Side-chain changes in a minibinder against a fungal SCP domain protein

The target is an SCP domain-containing protein from the fungal group Agaricomycotina.

Target sequence: MRAYCLFALIAIAGTLARPLVERDGNGSDASDQDVQSYLNGHNSVRAAHGANPLQWNNTLASKAQTWANKCTNHHSGGTLGPFGENLAAQTGGNFTIPAAMDSWVTGPTEEPAYNANAPVASHFTQIVWKASTQLGCAVQICSDIFPGYGSAQYYVCEFFPPGNVEGEFG

Starting binder, 72 residues: MIRARVFEDRVDIVIEADGMSSEERAELAARLARRAARRFGPRLKRVRLRFDTPDGPINLFFDEEMLARLRQ

Backbone model:
């Protein structure tokens, strides 16, 4: 969007070369900064584990937003397409992109639990899945993931090709 | 099956339960988070509940402010 087509009003205090796109949703619709935060979180872990960097895919991000908007704490089950999927939700309003990434990598059932001799699917194994090449993520503020416990931030990331295929770890 | 691991400022709980609805998972998650909040007091900053489901794992978290409300 071109910044000056509306204003005239730059007479306004503050900040008047407002570069900002209007934010109607969360996550993938947001800024290039948010996209980069998702990519940095994934690609730093992938580099440490010998996987090529993921590239952002807006179609995957749109699919992730569709699922996040449902505000359900269960996987899409292939209904969005043949994608891998990581989910996380936390009560309150302080669940940032780096925190969601950390939640998928550092829990005792994530990276610390990975054993190539006896692989078990986790959020971490999807993040480092070598055959996956594309990523799209979204976040939604949901009032009903924890009914009676206020709002939560619900992150959905979609991966293509999908990871965590039984028999294909490693 | 439910397993827990206690850290200085968080509790991680893994639930292996097939056939739970999203509502049932949220209700169980809240019940376990309340128990943890009451047992471990104000030092507890987070409860992580990981559900292993047939479609993949799901992480649900209760943050410090919610744990304070669950404790009383």
């Amino acid at each position: 969007m071109r910044a000056y087509c509306l204003f005239a009003l730059i007479a306004i205090a503050g900040t008047l070369a407002r570069p900002l796109v209007e934010r109607d949703g969360n996550g993938s619709d947001a800024s290039d900064q948010d996209v980069q935060s998702y990519l940095n979180g994934h690609n730093s872990v992938r580099a440490a584990h010998g996987a090529n960097p993921l590239q952002w895919n807006n179609t995957l991000a749109s699919k992730a937003q569709t699922w996040a908007n449902k505000c359900t704490n269960h996987h899409s089950g292939g209904t969005l397409g043949p994608f891998g999927e990581n989910l996380a939700a936390q009560t309150g309003g302080n669940f940032t992109i780096p925190a969601a990434m950390d939640s998928w990598v550092t829990g005792p059932t994530e990276e610390p639990a990975y054993n190539a001799n006896a692989p078990v699917a986790s959020h971490f194994t999807q993040i480092v899945w070598k055959a996956s090449t594309q990523l799209g993520c979204a976040v939604q503020i949901c009032s009903d993931i924890f009914p009676g416990y206020g709002s939560a931030q619900y992150y959905v990331c979609e991966f293509f090709p999908p990871g965590n295929v039984e028999g294909e770890f490693g | 099956m439910i397993r827990a691991r206690v850290f200085e400022d968080r509790v991680d709980i893994v639930i292996e339960a097939d056939g739970m609805s999203s509502e049932e998972r949220a209700e169980l998650a809240a019940r376990l988070a309340r128990r943890a909040a009451r047992r471990f007091g104000p030092r507890l900053k987070r409860v992580r509940l990981r559900f292993d489901t047939p479609d993949g794992p799901i992480n649900l978290f209760f943050d410090e402010e919610m744990l304070a409300r669950l404790r009383q």

The site centres on a target strand running from Leu87 to Thr91. Around it lie a helix bearing Ser103, loops bearing Asn73, His75, Pro108, Phe146 and Tyr149, and a stretch from Ala121 to His123. The binder's fourth strand pairs with the target strand.

All structures and outcomes here are computed, and no affinity has been measured. Every mutation is in the binder, and each mutant is built from and compared with the reference, the best design up to that point.

Q: What does Arg48 to Lys do in the third strand?

A: The mutation is predicted to be tolerated. Lysine keeps arginine's hydrogen bond to the backbone of target Ser103 but loses the salt bridge with target Glu110, which suggests that this bridge is dispensable.

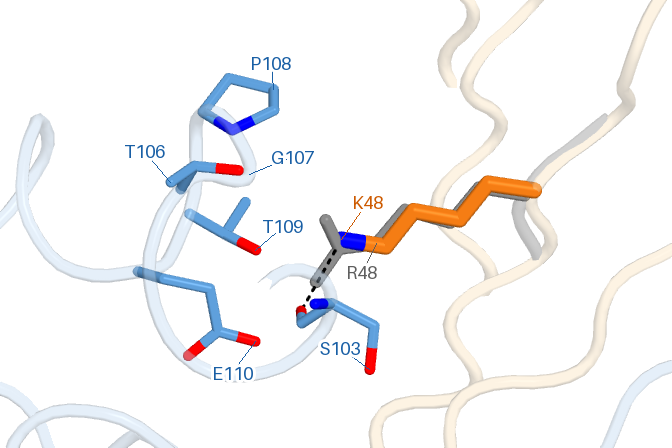
Arg48 to Lys near target Ser103 and Glu110, with the old side chain gray, the new one orange and target residues blue. Dashes in these pictures mark polar contacts in a single prediction; the text follows the consensus of the predictions, so the two can differ.

Q: How does Arg34 to Gln fare in the first helix?

A: It ranks level with the reference. Arginine hydrogen bonds to target Tyr149, while the shorter glutamine makes no lasting contact with the target. That bond appears to contribute little.

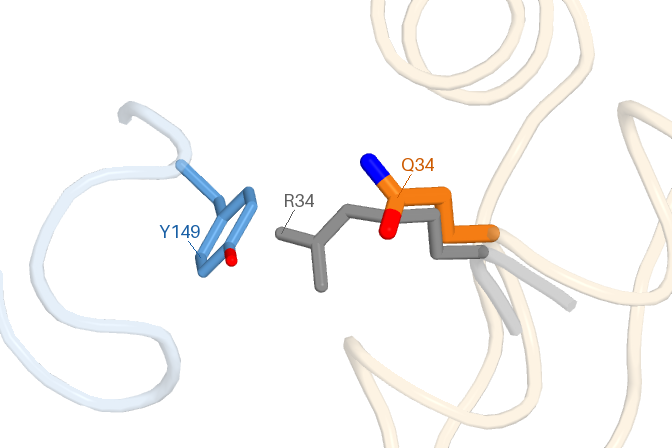
Arg34 to Gln beside target Tyr149.

Q: What follows from Thr53 to Gly together with Leu60 to Phe?

A: The pair is predicted to destabilize the complex. Thr53, in a loop, only grazes target His75, and glycine loses that touch. In the fourth strand, Phe60 keeps leucine's contacts with target Asn73 and Phe146 and adds Ala89 and Ile145, while binder Arg48 loses its salt bridge. The ring may crowd its site, or glycine may loosen the loop, so the reference stays.

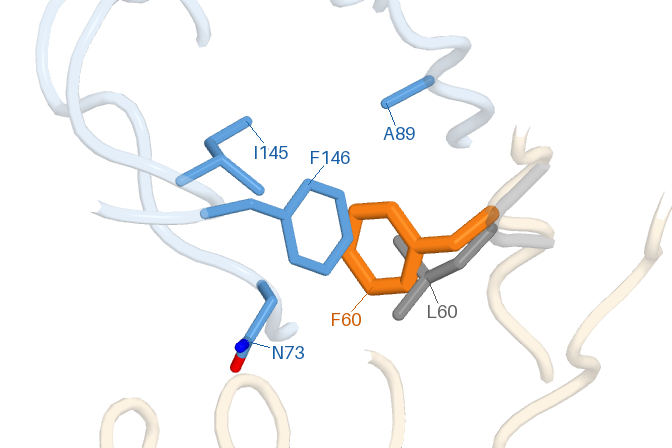
Leu60 to Phe among target Asn73, Ala89, Ile145 and Phe146.

Q: What about Pro57 to Lys with Asp63 to Ser?

A: Predicted binding is much weaker. In the fourth strand, Lys57 retains the backbone hydrogen bonds to target His75 and His123 and reaches Ala121, but no longer rests against His123 as proline does. Binder Asn59 loses its contacts with that histidine too. In the following loop, Ser63 still hydrogen bonds to target Thr91 but fits less closely against it than aspartate. Looser packing at either end of the strand could be responsible.

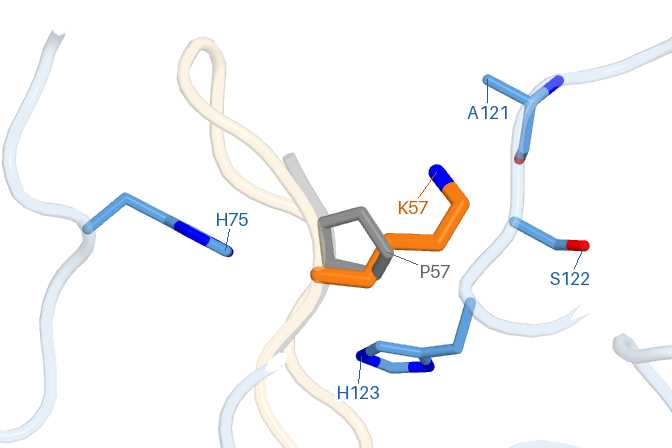
Pro57 to Lys near target His75, Ala121, Ser122 and His123.

Q: What is the effect of Asp55 to Glu, in the loop before the fourth strand?

A: The predicted effect is neutral. Both acids lie against target His75, so the extra length seems to bring nothing useful.

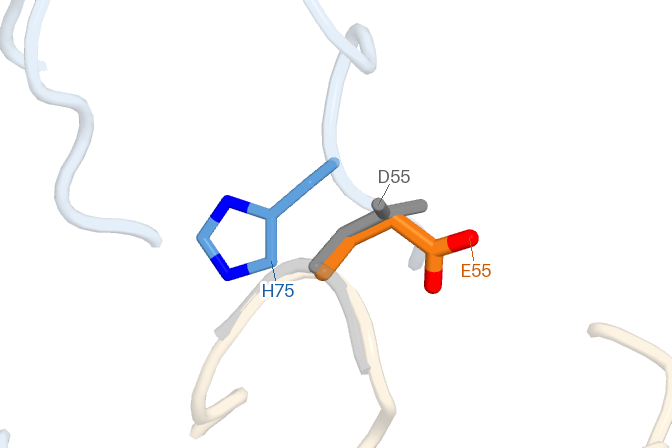
Asp55 to Glu beside target His75.

Q: How does Ala26 to Gln combine with Leu60 to Ala?

A: This mutant ranks lower. In the first helix, Ala26 only brushes the target, whereas glutamine reaches target Phe146. Ala60 still meets Phe146 but lacks leucine's reach to target Asn73, and binder Ser22 and Arg25 also lose contacts with Asn73. A poorer hold on that loop is a plausible cause, though either mutation could produce it.

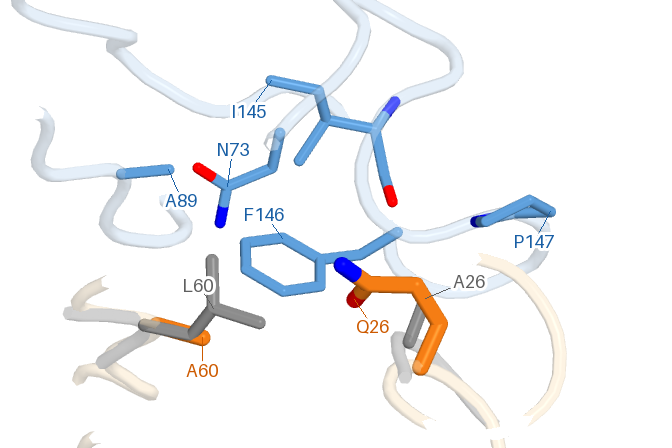
Leu60 to Ala and Ala26 to Gln near target Asn73, Ile145, Phe146 and Pro147.

Q: What happens with Asp55 to Asn?

A: Predicted binding is essentially unchanged. The neutral amide sits against target His75 as the acid does, suggesting that this contact does not depend on a negative charge.

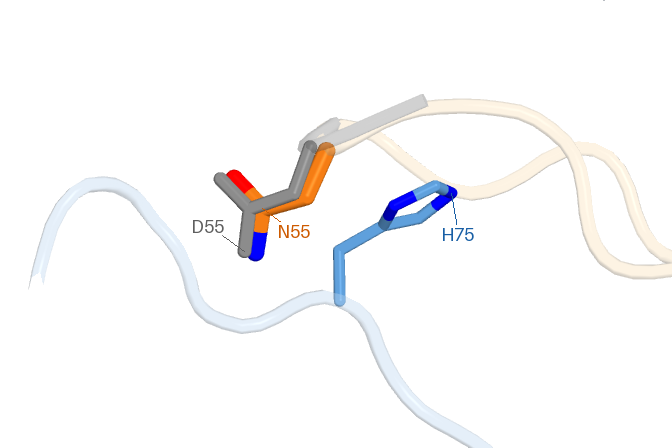
Asp55 to Asn beside target His75.

Q: What comes of Phe7 to Thr plus Leu60 to Lys?

A: The pair is predicted to be severely damaging, and the binder cannot be placed reliably on the target. In the reference, Phe7 reaches from a loop to target Pro108, and Leu60 lies against target Asn73 and Phe146. Threonine offers less nonpolar surface, and lysine would bring a charge next to an aromatic ring. Either could be costly, but the new contacts are unknown.

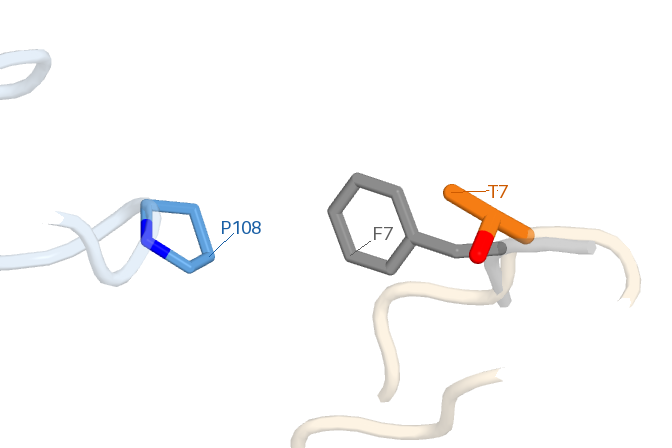
Phe7 to Thr near target Pro108, with the mutant laid onto the earlier design's pose.

Q: How does Arg48 to Tyr with Asn59 to Leu compare?

A: It ranks far lower, and its position on the target is too uncertain to describe. In the reference, both residues hydrogen bond to the backbone of target Ser103. Arg48 also pairs with target Glu110, and Asn59, in the fourth strand, bonds to target His123. Tyrosine removes the charge and leucine has no side-chain hydrogen bonds to offer, so the pair may leave this polar patch unsatisfied.

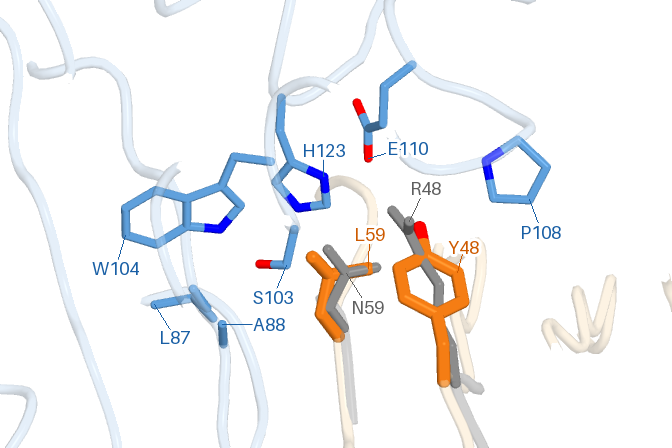
Asn59 to Leu and Arg48 to Tyr near target Ala88, Ser103, Glu110 and His123.

Q: What does Arg5 to Phe do in the first strand?

A: It is predicted to stabilize the complex greatly and becomes the new reference. Both side chains lie against target Pro108, but a flat aromatic face probably suits the proline ring better than a flexible, charged chain does. Nearby, binder Val14 gains contact with target Thr109, and binder Arg48 trades its salt bridge for a hydrogen bond to the backbone of target Thr106.

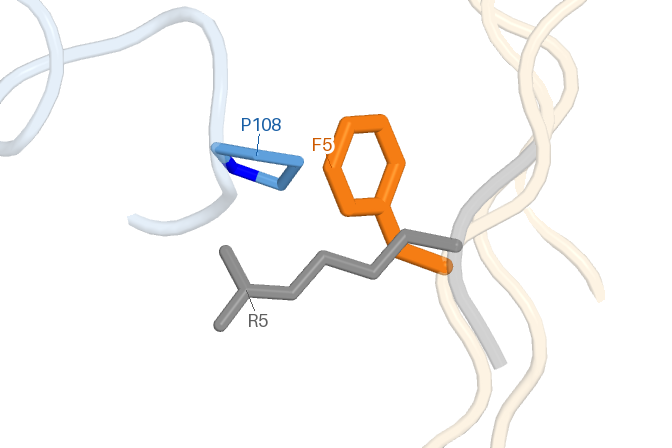
Arg5 to Phe beside target Pro108.

Q: With Phe5 in place, how does Ala30 to Gly fare in the first helix?

A: The mutant ranks about the same. Alanine's methyl group rests on target Tyr149, which glycine only skims, so this small contact seems expendable.

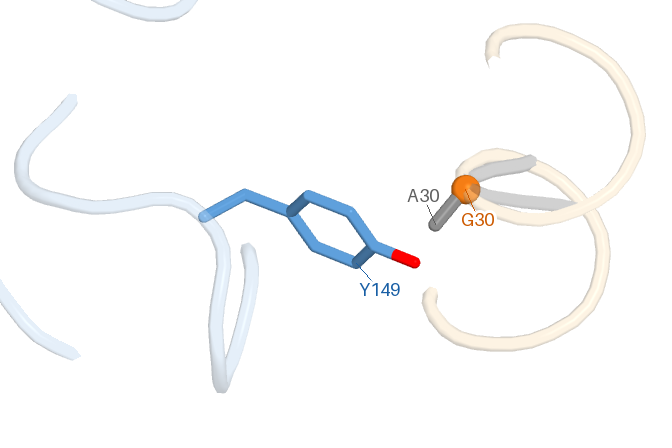
Ala30 to Gly near target Tyr149, with the old binder laid onto the new pose.

Q: What results from Ser22 to Pro alongside Arg46 to Ile?

A: The pair is predicted to be advantageous, and both mutations enter the reference. Pro22 keeps serine's backbone hydrogen bond to target Asn73 and may stiffen the start of the first helix. Ile46 gives up arginine's hydrogen bond to target Gln90, but its branched side chain may suit the third strand. Binder Arg48 now forms a salt bridge with target Asp102, while binder Asn59 loses some contacts. Neither mutation is tested alone, so the credit cannot be assigned.

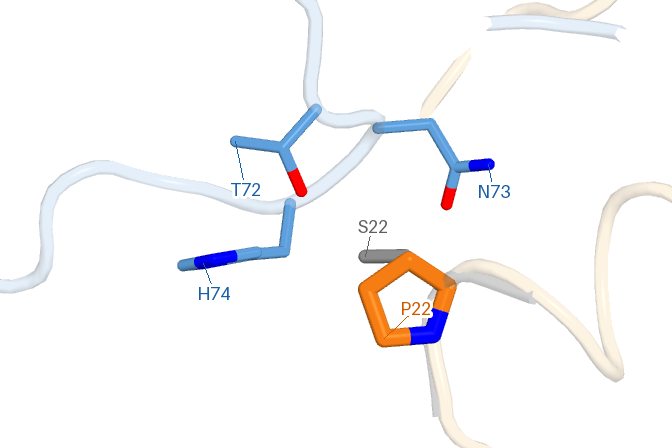
Ser22 to Pro near target Thr72, Asn73 and His74.

Q: What about Phe61 to Gln with Leu70 to Asn?

A: Together they are predicted to be tolerated, and the reference is unchanged. Gln61 preserves the strand pairing with target Ala89 and Thr91. It loses the ring's contacts with target Phe95 and Ser103 but hydrogen bonds to Gln90 and Ser103, which may compensate. In the second helix, Asn70 lies against target Tyr149 as leucine does.

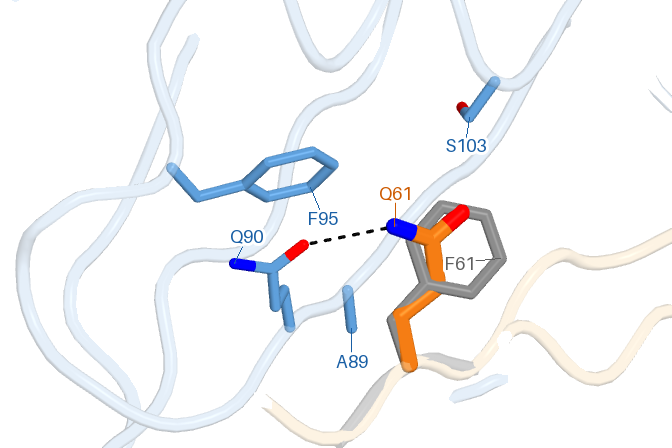
Phe61 to Gln among target Ala89, Gln90, Phe95 and Ser103.

Q: How does Ala30 to Glu with Asp55 to His turn out?

A: The predicted effect is negative. Glu30 keeps alanine's contact with target Tyr149 and adds a hydrogen bond, while His55 stays against target His75. Binder Arg48 slips off target Ser103. These contacts do not clearly explain the drop, although partly burying a glutamate might cost more than its bond returns.

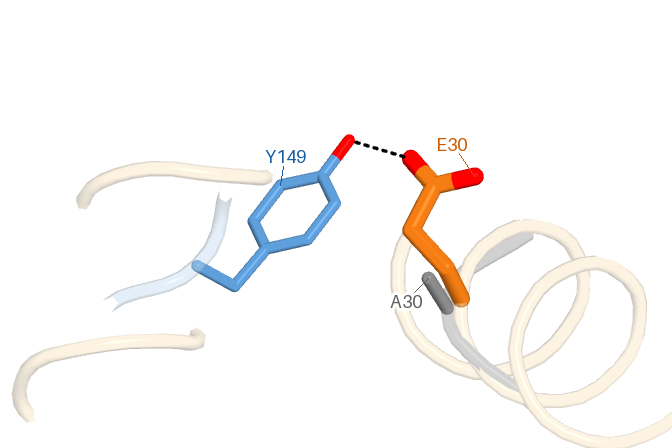
Ala30 to Glu beside target Tyr149.

Q: What follows from Val14 to Thr and Arg25 to Glu?

A: Predicted binding is weaker. In the second strand, Thr14 meets target Thr109 as valine does. In the first helix, Glu25 loses arginine's hydrogen bonds to the backbone and side chain of target Asn73, and binder Pro22 lets go of that residue too. Glutamate is shorter and cannot normally donate hydrogen bonds, making it the likelier cause, though the more polar threonine may contribute.

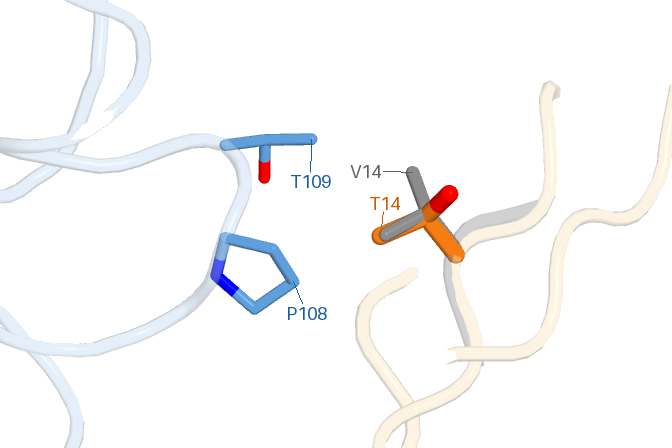
Val14 to Thr near target Pro108 and Thr109.

Q: What is the effect of Pro57 to Phe?

A: It ranks alongside the reference. Phenylalanine keeps proline's backbone hydrogen bonds and its contacts with target Ser122 and His123, and extends to Ala121. Proline itself thus seems unnecessary. Unlike the earlier lysine, this ring stays against His123, although the lysine came with another mutation.

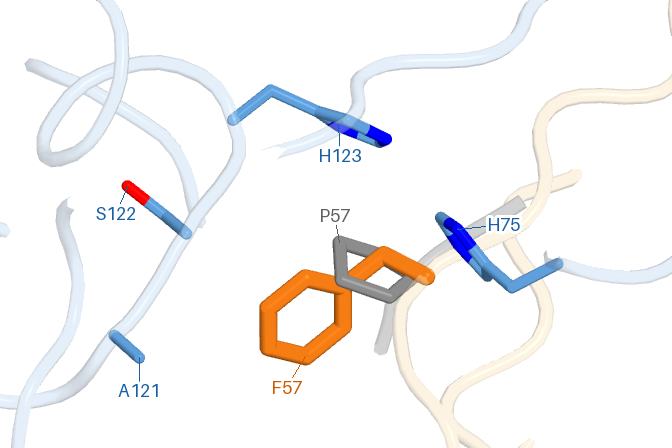
Pro57 to Phe near target His75, Ala121, Ser122 and His123.

Q: What does Asp55 to Glu do in the present reference?

A: The predicted effect is again neutral. Glutamate lies against target His75 just as aspartate does, consistent with a position that accepts either length.

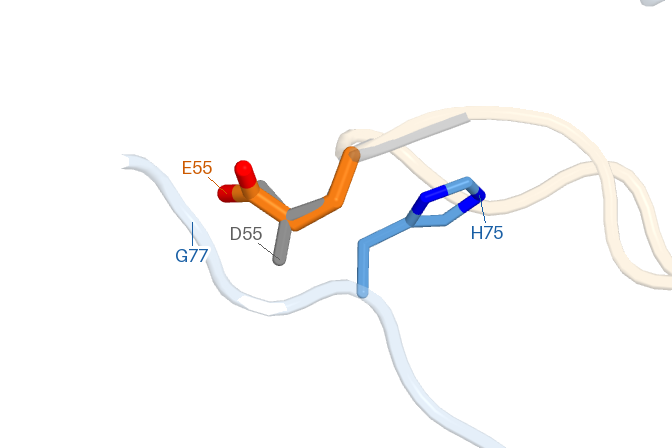
Asp55 to Glu near target His75 and Gly77.

The best design carries Arg5 to Phe, Ser22 to Pro and Arg46 to Ile. It ranks far higher than the starting binder, and its interface is predicted with confidence.

Final sequence: MIRAFVFEDRVDIVIEADGMSPEERAELAARLARRAARRFGPRLKIVRLRFDTPDGPINLFFDEEMLARLRQ

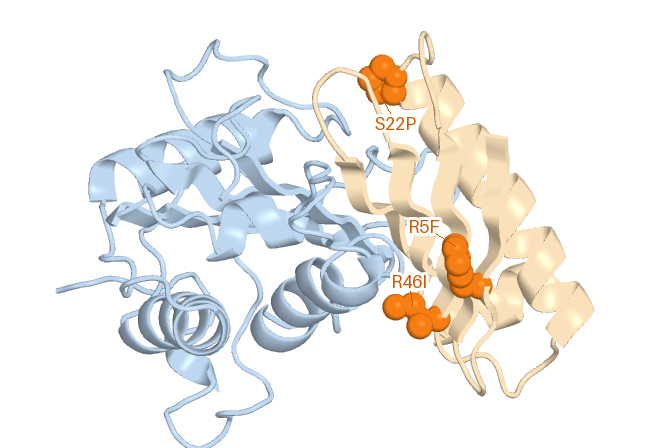
The whole final complex, with the target pale blue, the binder pale orange and the side chains that differ from the start as orange spheres.

The predictions favor a binder whose strand pairs with target Leu87, Ala89 and Thr91, with an aromatic residue at binder position 5 against target Pro108. That ring is the clearest single gain. They also favor Pro22 and Ile46, taken together.

Elsewhere in the binder, the predictions favor keeping a medium-sized hydrophobic residue, Leu60, between target Asn73 and Phe146, and a long hydrogen bond donor, Arg25, facing Asn73. They likewise favor polar Asn59 and a basic residue at 48 near target Ser103, and proline or phenylalanine at 57 against target His123. Much of this evidence comes from paired mutations, so the individual contributions remain uncertain.

There is more freedom at binder positions 34 and 55, and glycine at 30 or Gln61 with Asn70 is predicted to be tolerated. The combinations most to avoid are Lys57 with Ser63, Thr7 with Lys60, and Tyr48 with Leu59, which give up nonpolar packing or polar partners that this target appears to need.